# Fitting an antibody to a mixed surface on a sugar transporter subunit

This site on the PTS transporter subunit EIIB, from an unclassified Cellulomonas, sets greasy leucines beside glutamates, arginines and exposed backbone. A binder has to cover the hydrocarbon without stranding the polar groups next to it.

The target: MTEVDAARVADALLAAVGGVGNIALLTRCWARLRFELVNPDAVDRDAVSAVPEVVLGVHQHGQFQVVLRAGLLETFAALENLLLQPRPAQDRRDEDAPYER

The starting antibody Fv: VH: EVQLQESGPSLVKPSQTLSLTCSVTGDVLRFPYWSWIRKFPGNKLEYMGYINIYGATRYHPSLKSRISITRDTSKNQHYLQLSSVTTEDTATYYCANVRGQYWGEGTLVTVSA VL: DIVLTQSPATLSVTPGDSVSLSCRASQSVSDNLHWYQQKSHESPRLLIKYASDLHSGIPSRFSGSGSGTDFTLSINSVETEDFGMYFCQQGDRSPYTFGGGTKLEIK

Structure prediction before any mutation:
Amino acid sequence: MTEVDAARVADALLAAVGGVGNIALLTRCWARLRFELVNPDAVDRDAVSAVPEVVLGVHQHGQFQVVLRAGLLETFAALENLLLQPRPAQDRRDEDAPYER
Amino acid sequence: EVQLQESGPSLVKPSQTLSLTCSVTGDVLRFPYWSWIRKFPGNKLEYMGYINIYGATRYHPSLKSRISITRDTSKNQHYLQLSSVTTEDTATYYCANVRGQYWGEGTLVTVSA
Amino acid sequence: DIVLTQSPATLSVTPGDSVSLSCRASQSVSDNLHWYQQKSHESPRLLIKYASDLHSGIPSRFSGSGSGTDFTLSINSVETEDFGMYFCQQGDRSPYTFGGGTKLEIK
Repeated sequence: MTEVDAARVADALLAAVGGVGNIALLTRCWARLRFELVNPDAVDRDAVSAVPEVVLGVHQHGQFQVVLRAGLLETFAALENLLLQPRPAQDRRDEDAPYER
Repeated sequence: EVQLQESGPSLVKPSQTLSLTCSVTGDVLRFPYWSWIRKFPGNKLEYMGYINIYGATRYHPSLKSRISITRDTSKNQHYLQLSSVTTEDTATYYCANVRGQYWGEGTLVTVSA
Repeated sequence: DIVLTQSPATLSVTPGDSVSLSCRASQSVSDNLHWYQQKSHESPRLLIKYASDLHSGIPSRFSGSGSGTDFTLSINSVETEDFGMYFCQQGDRSPYTFGGGTKLEIK
């Protein structure tokens, strides 16, 4: 089912761009997901390219942009839902975690 | 079902720091990005910057040296600080979610000696 | 910075008229162009998102069109409650910017 795969694509892309903590803002246009990233160098380019629905990923206009063959709106919605969930406390380290990066 | 409300002083002296609070109530977990926008006299709007639920920020480049947006998730609040203000910072300040679906009522801040 | 130029600056109409408001971007903003209404003493209200998608709860007399650099907000049969300021805003790239606005006023 073509529309069901959006959750898998969203999970894979989220991990490939460095997780929810690395996404300052997610937007979209036409066929592109647009990630404004805290650390652009955290992108795993091989992981992005391994996603079959991805045509390409590029850094452009201060964003990491991912072109999808299809399912942009469904994948965008799936990613937005993942971004709504707070990180578990152990992922953040309250008092001794460094935030430089 | 989300409500936003700005609060803070309405008068600030030049060179001081403008500090505002945005309080968010309702279904706050549905919106991961919160922003500050200001409207100058003459109806010019400026998108000042935003913060996400995880604390990552992005600022308008012209404000980057003077602006700080922070949050307190336990209070469902986010904060604007703008340092070294001048009379040109006189504006109505709004908080909103980044996608513009919900806006606070706005608070007029006048910078005057 | 992407400059959004709105025209006309002021549009005087009678209720029942149909109108079109223009927003032109200095560079392509793809379809990431949004329209807001702001009435006197109120906060901005989202009308149209992504050039043509009517926001939930907005009357169907509002519609949007365009992509790239040229965008139009249309109001079919203006009602008395529609008078006020209209702003376009691009979210294509930082810094996000607003147009200078069009004032819709009663003739």

Every structure and outcome here is computed, with no experimental confirmation. Numbering runs sequentially along each chain rather than following an antibody scheme. Antibody residues are labelled heavy or light, and all others belong to the target. Each step modifies the incumbent, the best design so far.

## Step 1: Heavy 50, light 30 and 31

Per the model, heavy Tyr50→Arg with light Ser30→Gly and Asp31→Ile probably impairs recognition. In the incumbent, heavy Tyr50 covers Ala24 and Leu25 and hydrogen-bonds to Glu36. Both light residues lie against Cys29 and Trp30, and light Asp31 pairs with Arg28. The variant has no reliable pose, but isoleucine cannot keep that salt bridge, which may contribute.

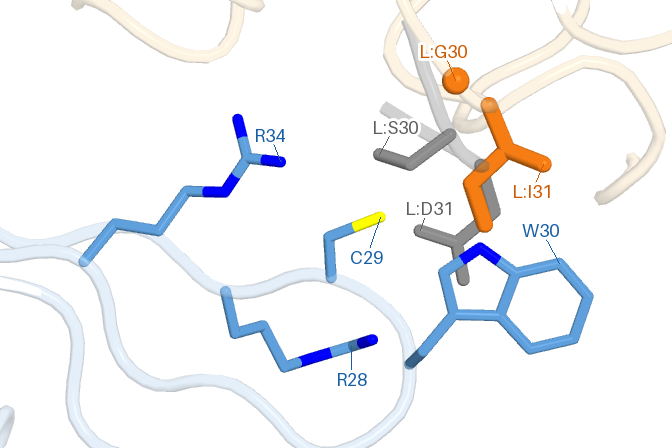
Light Asp31→Ile and Ser30→Gly near Arg28, Cys29 and Trp30, with old side chains gray, new ones orange and target residues blue. Throughout, dashed lines are the polar contacts of just the one model drawn; a bond that most other predictions lack is treated as absent in the text.

## Step 2: Heavy 54

My guess from the model is that heavy Tyr54→His strengthens binding. The CDR-H2 tyrosine touches Val20, Gly21 and Arg87 and hydrogen-bonds to the Gln85 backbone. The smaller histidine keeps only Val20, and heavy Tyr33 loses Ala24, so the contacts don't explain the gain. This variant becomes the incumbent.

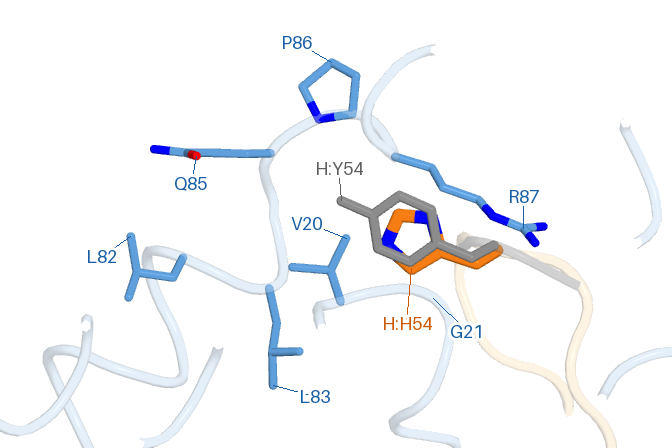
Heavy Tyr54→His near Val20, Gly21, Gln85 and Arg87.

## Step 3: Light 91

With light Gly91→Thr, binding is expected to fall sharply. The CDR-L3 glycine only grazes Thr27, and the variant cannot be placed with confidence. A branched side chain may be hard to accommodate in this particular design.

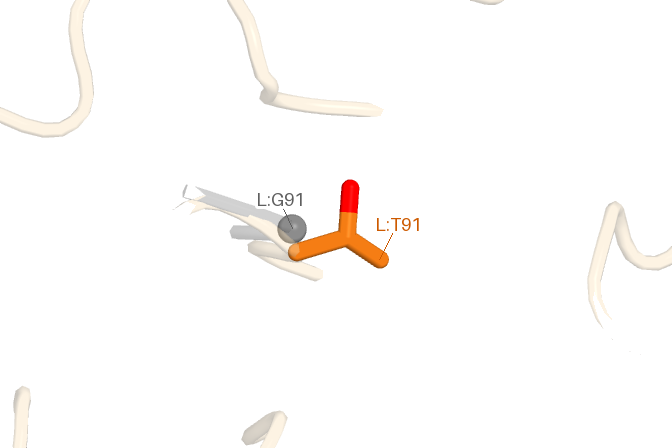
Light Gly91→Thr, with no target residue close enough to draw.

## Step 4: Heavy 33, 54 and 56, light 30

Versus the incumbent, heavy Tyr33→Ala, His54→Ile and Ala56→Gly with light Ser30→Asp is predicted to bind far worse. Heavy Tyr33 normally rests on Leu25 and hydrogen-bonds to the Leu26 backbone, while the other three touch Val20, Ala24 and the Cys29–Trp30 loop, respectively. No dependable pose emerges. Stripping away the aromatic ring and its hydroxyl is one plausible cause.

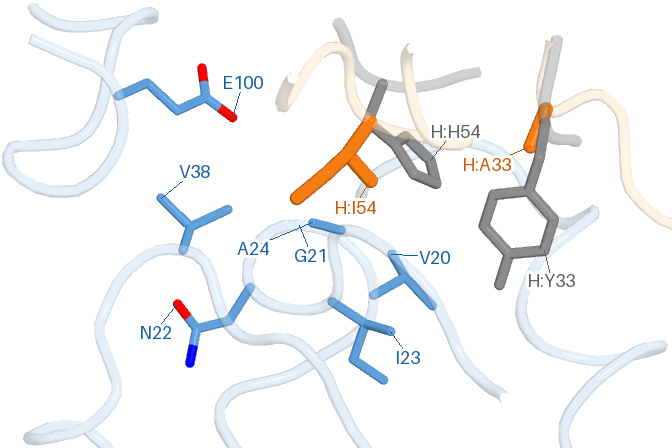
Heavy His54→Ile and Tyr33→Ala, laid onto the earlier pose near Val20, Ile23 and Ala24.

## Step 5: Heavy 32 and 56, light 32 and 92

Per the model, heavy Pro32→Ser and Ala56→Met with light Asn32→Asp and Asp92→Gln probably impairs recognition severely. The original heavy residues touch Leu84 and Ala24. Light Asn32 hydrogen-bonds to Thr27 and the Arg28 backbone, and light Asp92 forms a salt bridge with Arg34. The new pose is uncertain, though neutral glutamine necessarily gives up that charge pairing.

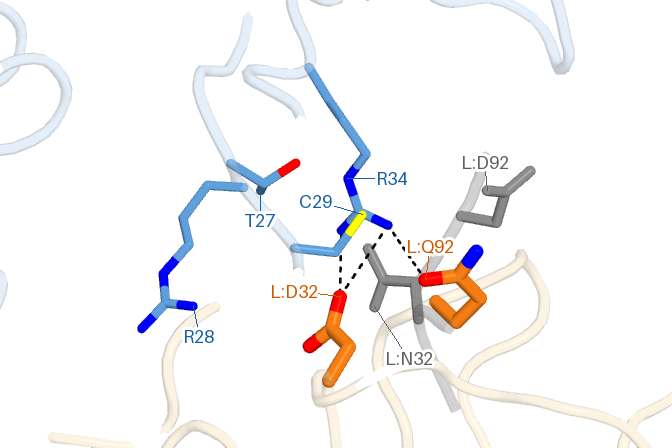
Light Asp92→Gln and Asn32→Asp near Thr27, Arg28 and Arg34.

## Step 6: Heavy 53, 54 and 99

My guess from the model is that heavy Ile53→Tyr, His54→Tyr and Arg99→Gln greatly weakens binding. Heavy Ile53 skims Leu83 and Leu84, and heavy His54 meets Val20. Heavy Arg99, in CDR-H3, bonds to the Leu26 backbone and pairs with Glu80. The variant finds no convincing pose, perhaps because it loses that salt bridge while adding bulk to CDR-H2.

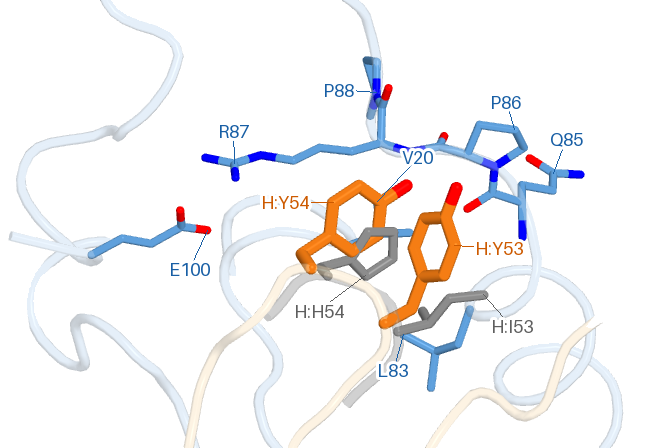
Heavy His54→Tyr and Ile53→Tyr, laid onto the earlier pose near Val20, Leu83 and Arg87.

## Step 7: Heavy 30, light 30, 50 and 91

Once heavy Arg30→Tyr joins light Ser30→Arg, Tyr50→Asn and Gly91→Leu, binding is expected to drop steeply. Light Tyr50 lies against Arg28 and light Ser30 against Cys29 and Trp30, while the other two barely reach the target. Without a trustworthy pose, I can only suspect the lost ring or the new positive charge near the target's arginines.

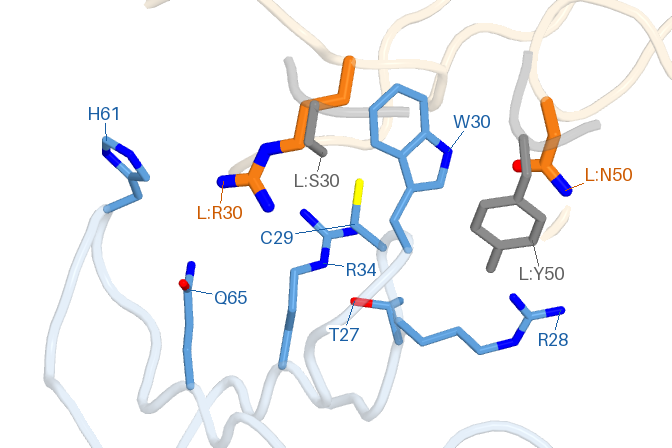
Light Ser30→Arg and Tyr50→Asn near Arg28, Trp30 and Arg34.

## Step 8: Heavy 31

Versus the incumbent, heavy Phe31→His is predicted to bind about equally well. Either ring merely brushes Leu84, so the added polarity has little contact to disturb. The incumbent stays.

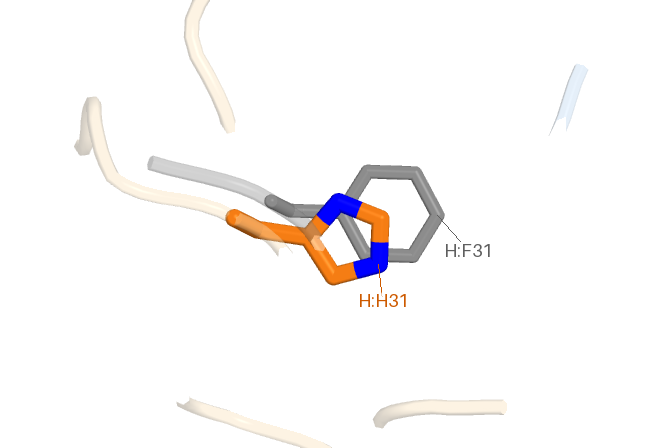
Heavy Phe31→His, with no target residue near enough to show.

## Step 9: Heavy 50 and 56, light 55 and 96

Per the model, heavy Tyr50→Leu and Ala56→Pro with light His55→Gln and Tyr96→Phe probably enhances recognition greatly. Both tyrosines give up hydrogen bonds to Glu36, but their replacements stay on Leu25, and light Phe96 adds Thr27. Heavy Pro56 reaches Val38 as well as Ala24. Light 55 makes no lasting contact in either form.

The pose shifts. Heavy Ile53 gains Leu84 and heavy His54 bonds to the Gln85 backbone, while heavy Val98 leaves Leu25 and heavy Arg99 and light Asp92 each lose a hydrogen bond. Nonpolar side chains may suit Leu25 better, with heavy Arg58 and light Ser94 satisfying Glu36, but no substitution is isolated. All four carry forward.

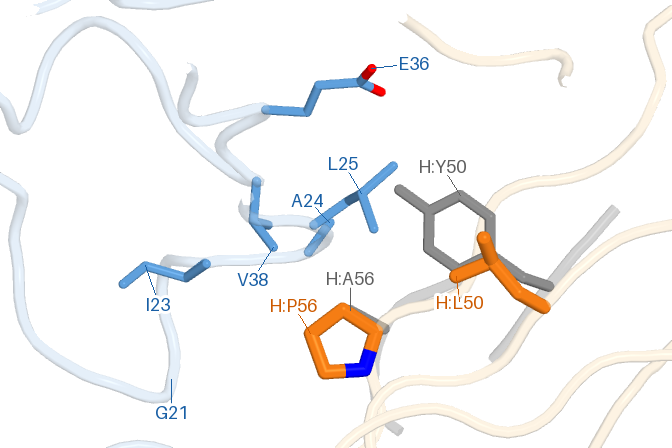
Heavy Ala56→Pro and Tyr50→Leu near Ala24, Leu25, Glu36 and Val38.

## Step 10: Heavy 30, 33 and 53, light 31

My guess from the model is that heavy Arg30→His, Tyr33→Arg and Ile53→Val with light Asp31→Gly weakens binding substantially. In a shifted pose, heavy Arg33 pairs with Glu80 but abandons Leu25 and the Leu26 backbone. Heavy Val53 loosens its hold on Leu84, light Gly31 lets go of Cys29 and Trp30, and heavy His30 stays peripheral. The new salt bridge apparently cannot repay so much lost packing.

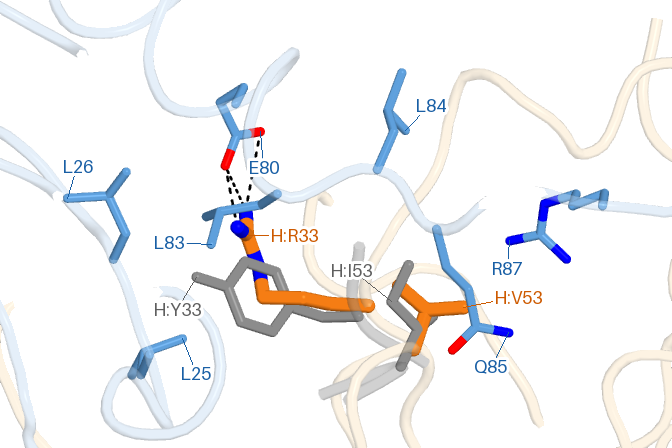
Heavy Tyr33→Arg and Ile53→Val near Leu25, Glu80 and Leu84, with the old binder laid onto the new pose.

## Step 11: Heavy 32

With heavy Pro32→Leu, binding is expected to stay level. The longer CDR-H1 side chain covers Leu83 as well as Leu84, but heavy Ile53 loses Leu84 and heavy His54 loses its bond to Gln85. The changes seem to cancel, and the proline stays.

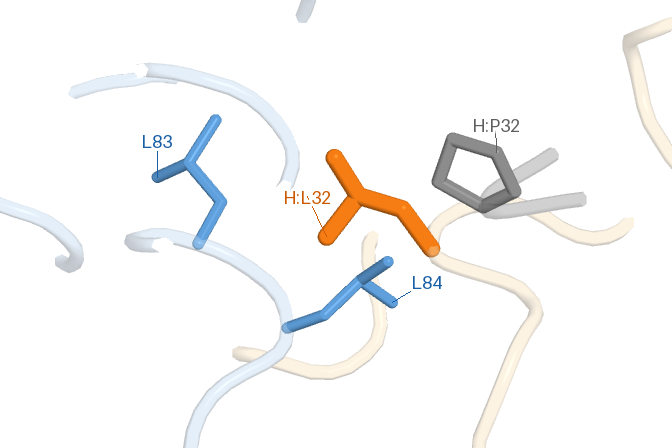
Heavy Pro32→Leu beside Leu83 and Leu84.

## Step 12: Heavy 31

Versus the incumbent, heavy Phe31→His is predicted to bind worse, although it was neutral in step 8. Both rings still just graze Leu84, so the contacts offer no explanation.

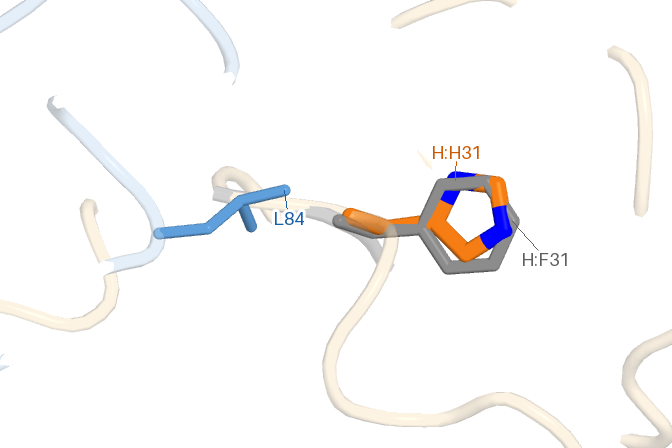
Heavy Phe31→His near Leu84.

## Step 13: Heavy 30, light 93 and 94

Per the model, heavy Arg30→Gly with light Arg93→Lys and Ser94→Ala probably impairs recognition badly. Heavy 30 remains marginal, and light Lys93 keeps His61 while avoiding the old arginine's close approach to the like-charged Arg34. However, light Ala94 loses both of the serine's hydrogen bonds to Glu36, and heavy His54 releases Gln85. With the two tyrosines already gone, Glu36 may be short of partners.

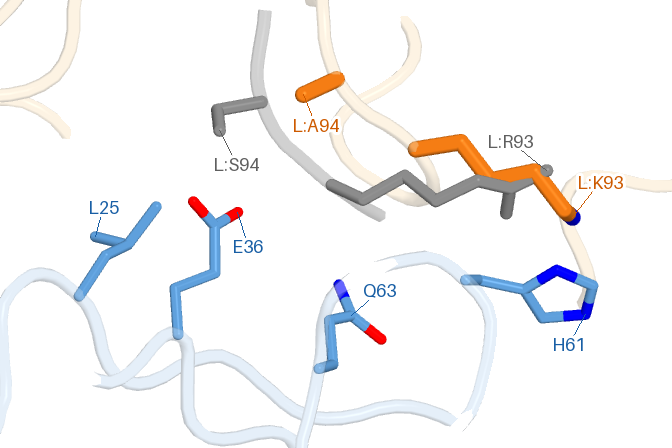
Light Arg93→Lys and Ser94→Ala near Glu36, His61 and Gln63.

## Step 14: Heavy 50, 52 and 58, light 31

My guess from the model is that heavy Leu50→Met, Asn52→Pro and Arg58→Tyr with light Asp31→Asn weakens binding sharply. In the incumbent, heavy Asn52 bonds to the Ile23 and Ala24 backbone, and heavy Arg58 to Glu36 and the Leu37 backbone. The other two touch Leu25 and the Cys29–Trp30 loop. The variant's pose is unresolved, but proline cannot donate hydrogen bonds and tyrosine cannot form a salt bridge, making both likely liabilities.

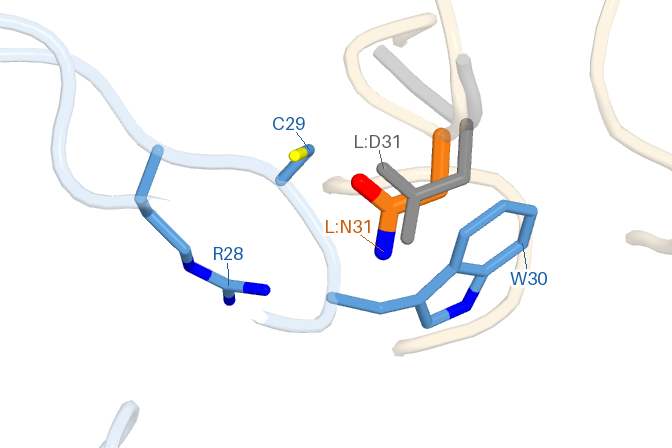
Light Asp31→Asn near Arg28, Cys29 and Trp30.

## Step 15: Light 91

With light Gly91→Thr on this incumbent, binding is expected to hold level, unlike in step 3. The threonine makes no stable contact. Light Asp92 regains a backbone bond to Arg34 and light Arg93 moves clear of that charge, but light Ser30 loses Cys29 and light Ser94 loses one bond to Glu36. Tolerance here seems to depend on the surroundings. The glycine stays.

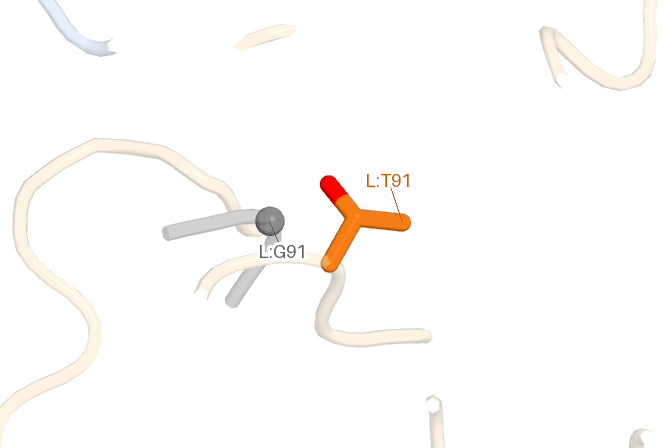
Light Gly91→Thr, with no target residue within drawing range.

## Step 16: Heavy 29

Versus the incumbent, heavy Leu29→Val is predicted to bind about as well. Shortening the side chain removes only a glancing contact with Leu84, which apparently matters little. The substitution is not kept.

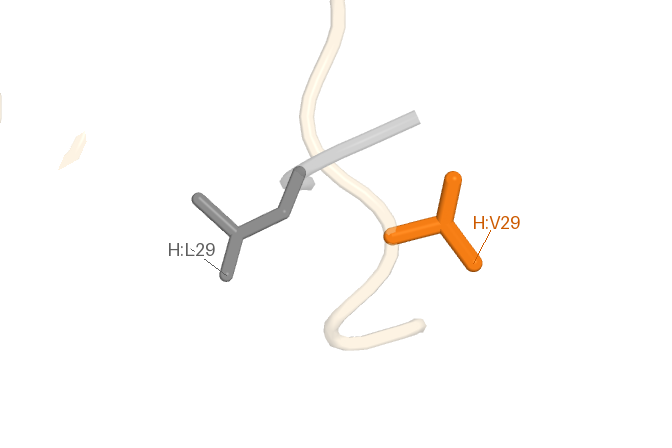
Heavy Leu29→Val, with no target residue close enough to appear.

## Step 17: Heavy 31 and 99, light 32

Per the model, heavy Phe31→Met and Arg99→Val with light Asn32→Trp probably impairs recognition heavily. Heavy Met31 still skims Leu84, but heavy Val99 forfeits the Glu80 salt bridge. Light Trp32 trades a hydrogen bond to the Arg28 backbone for contact with Thr27. As in step 6, the lost charge pair is a suspect, though never tested alone.

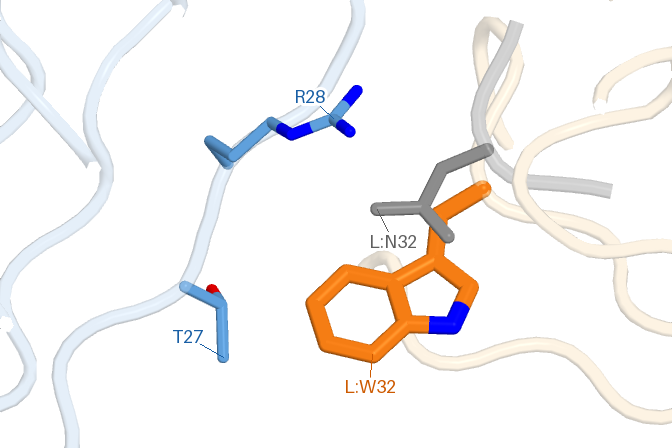
Light Asn32→Trp beside Thr27 and Arg28.

## Step 18: Heavy 32, light 32 and 91

My guess from the model is that heavy Pro32→Leu with light Asn32→Ser and Gly91→Thr strengthens binding. The pose shifts, and heavy Leu32 extends from Leu84 across Leu83 and Glu80. Light Ser32 gives up the Arg28 backbone to hydrogen-bond with Arg34, as does the backbone of light Thr91, and light Arg93 no longer crowds that arginine. These gains appear to outweigh heavy Ile53 leaving Leu84 and heavy His54 leaving Gln85.

The leucine and threonine were each neutral alone, so the benefit could come from the serine or from the combination. All three are kept.

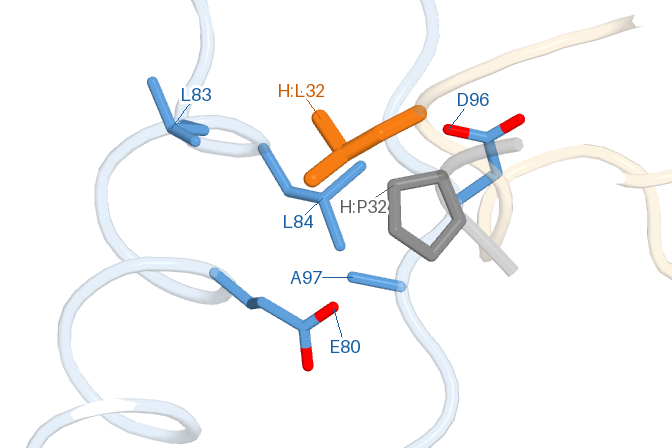
Heavy Pro32→Leu near Glu80, Leu83 and Leu84.

## What this target wants

The best design combines steps 2, 9 and 18, and is predicted to bind far better than the start.

Its sequence: VH: EVQLQESGPSLVKPSQTLSLTCSVTGDVLRFLYWSWIRKFPGNKLEYMGLINIHGPTRYHPSLKSRISITRDTSKNQHYLQLSSVTTEDTATYYCANVRGQYWGEGTLVTVSA VL: DIVLTQSPATLSVTPGDSVSLSCRASQSVSDSLHWYQQKSHESPRLLIKYASDLQSGIPSRFSGSGSGTDFTLSINSVETEDFGMYFCQQTDRSPFTFGGGTKLEIK

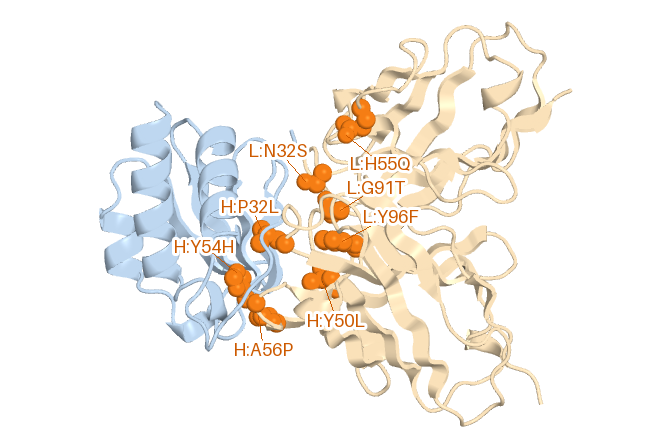
The whole final complex, with the target pale blue, the binder pale orange and side chains that differ from the start as orange spheres.

The predictions favor nonpolar cover for the target's hydrocarbon: heavy Leu50 and light Phe96 on Leu25, heavy Pro56 on Ala24 and Val38, and heavy Leu32 on Leu83 and Leu84. Heavy Tyr33 both covers Leu25 and bonds to nearby backbone, and heavy Asn52 satisfies more backbone along the same edge. Histidine is preferred to tyrosine at heavy 54, beside Val20.

They also favor a partner for each charge. Heavy Arg58 and light Ser94 serve Glu36, heavy Arg99 serves Glu80, and light Asp92, Ser32 and the light Thr91 backbone surround Arg34. Light Tyr50 lies against Arg28, while light Ser30 and Asp31 hold the Cys29–Trp30 loop.

Avoid removing the partners of Glu36, Glu80 or Arg34, replacing heavy Tyr33, or stripping light 31 to glycine. Those warnings come from combined substitutions, so individual blame remains an inference. Even a marginal position can change its predicted tolerance when the rest of the interface moves.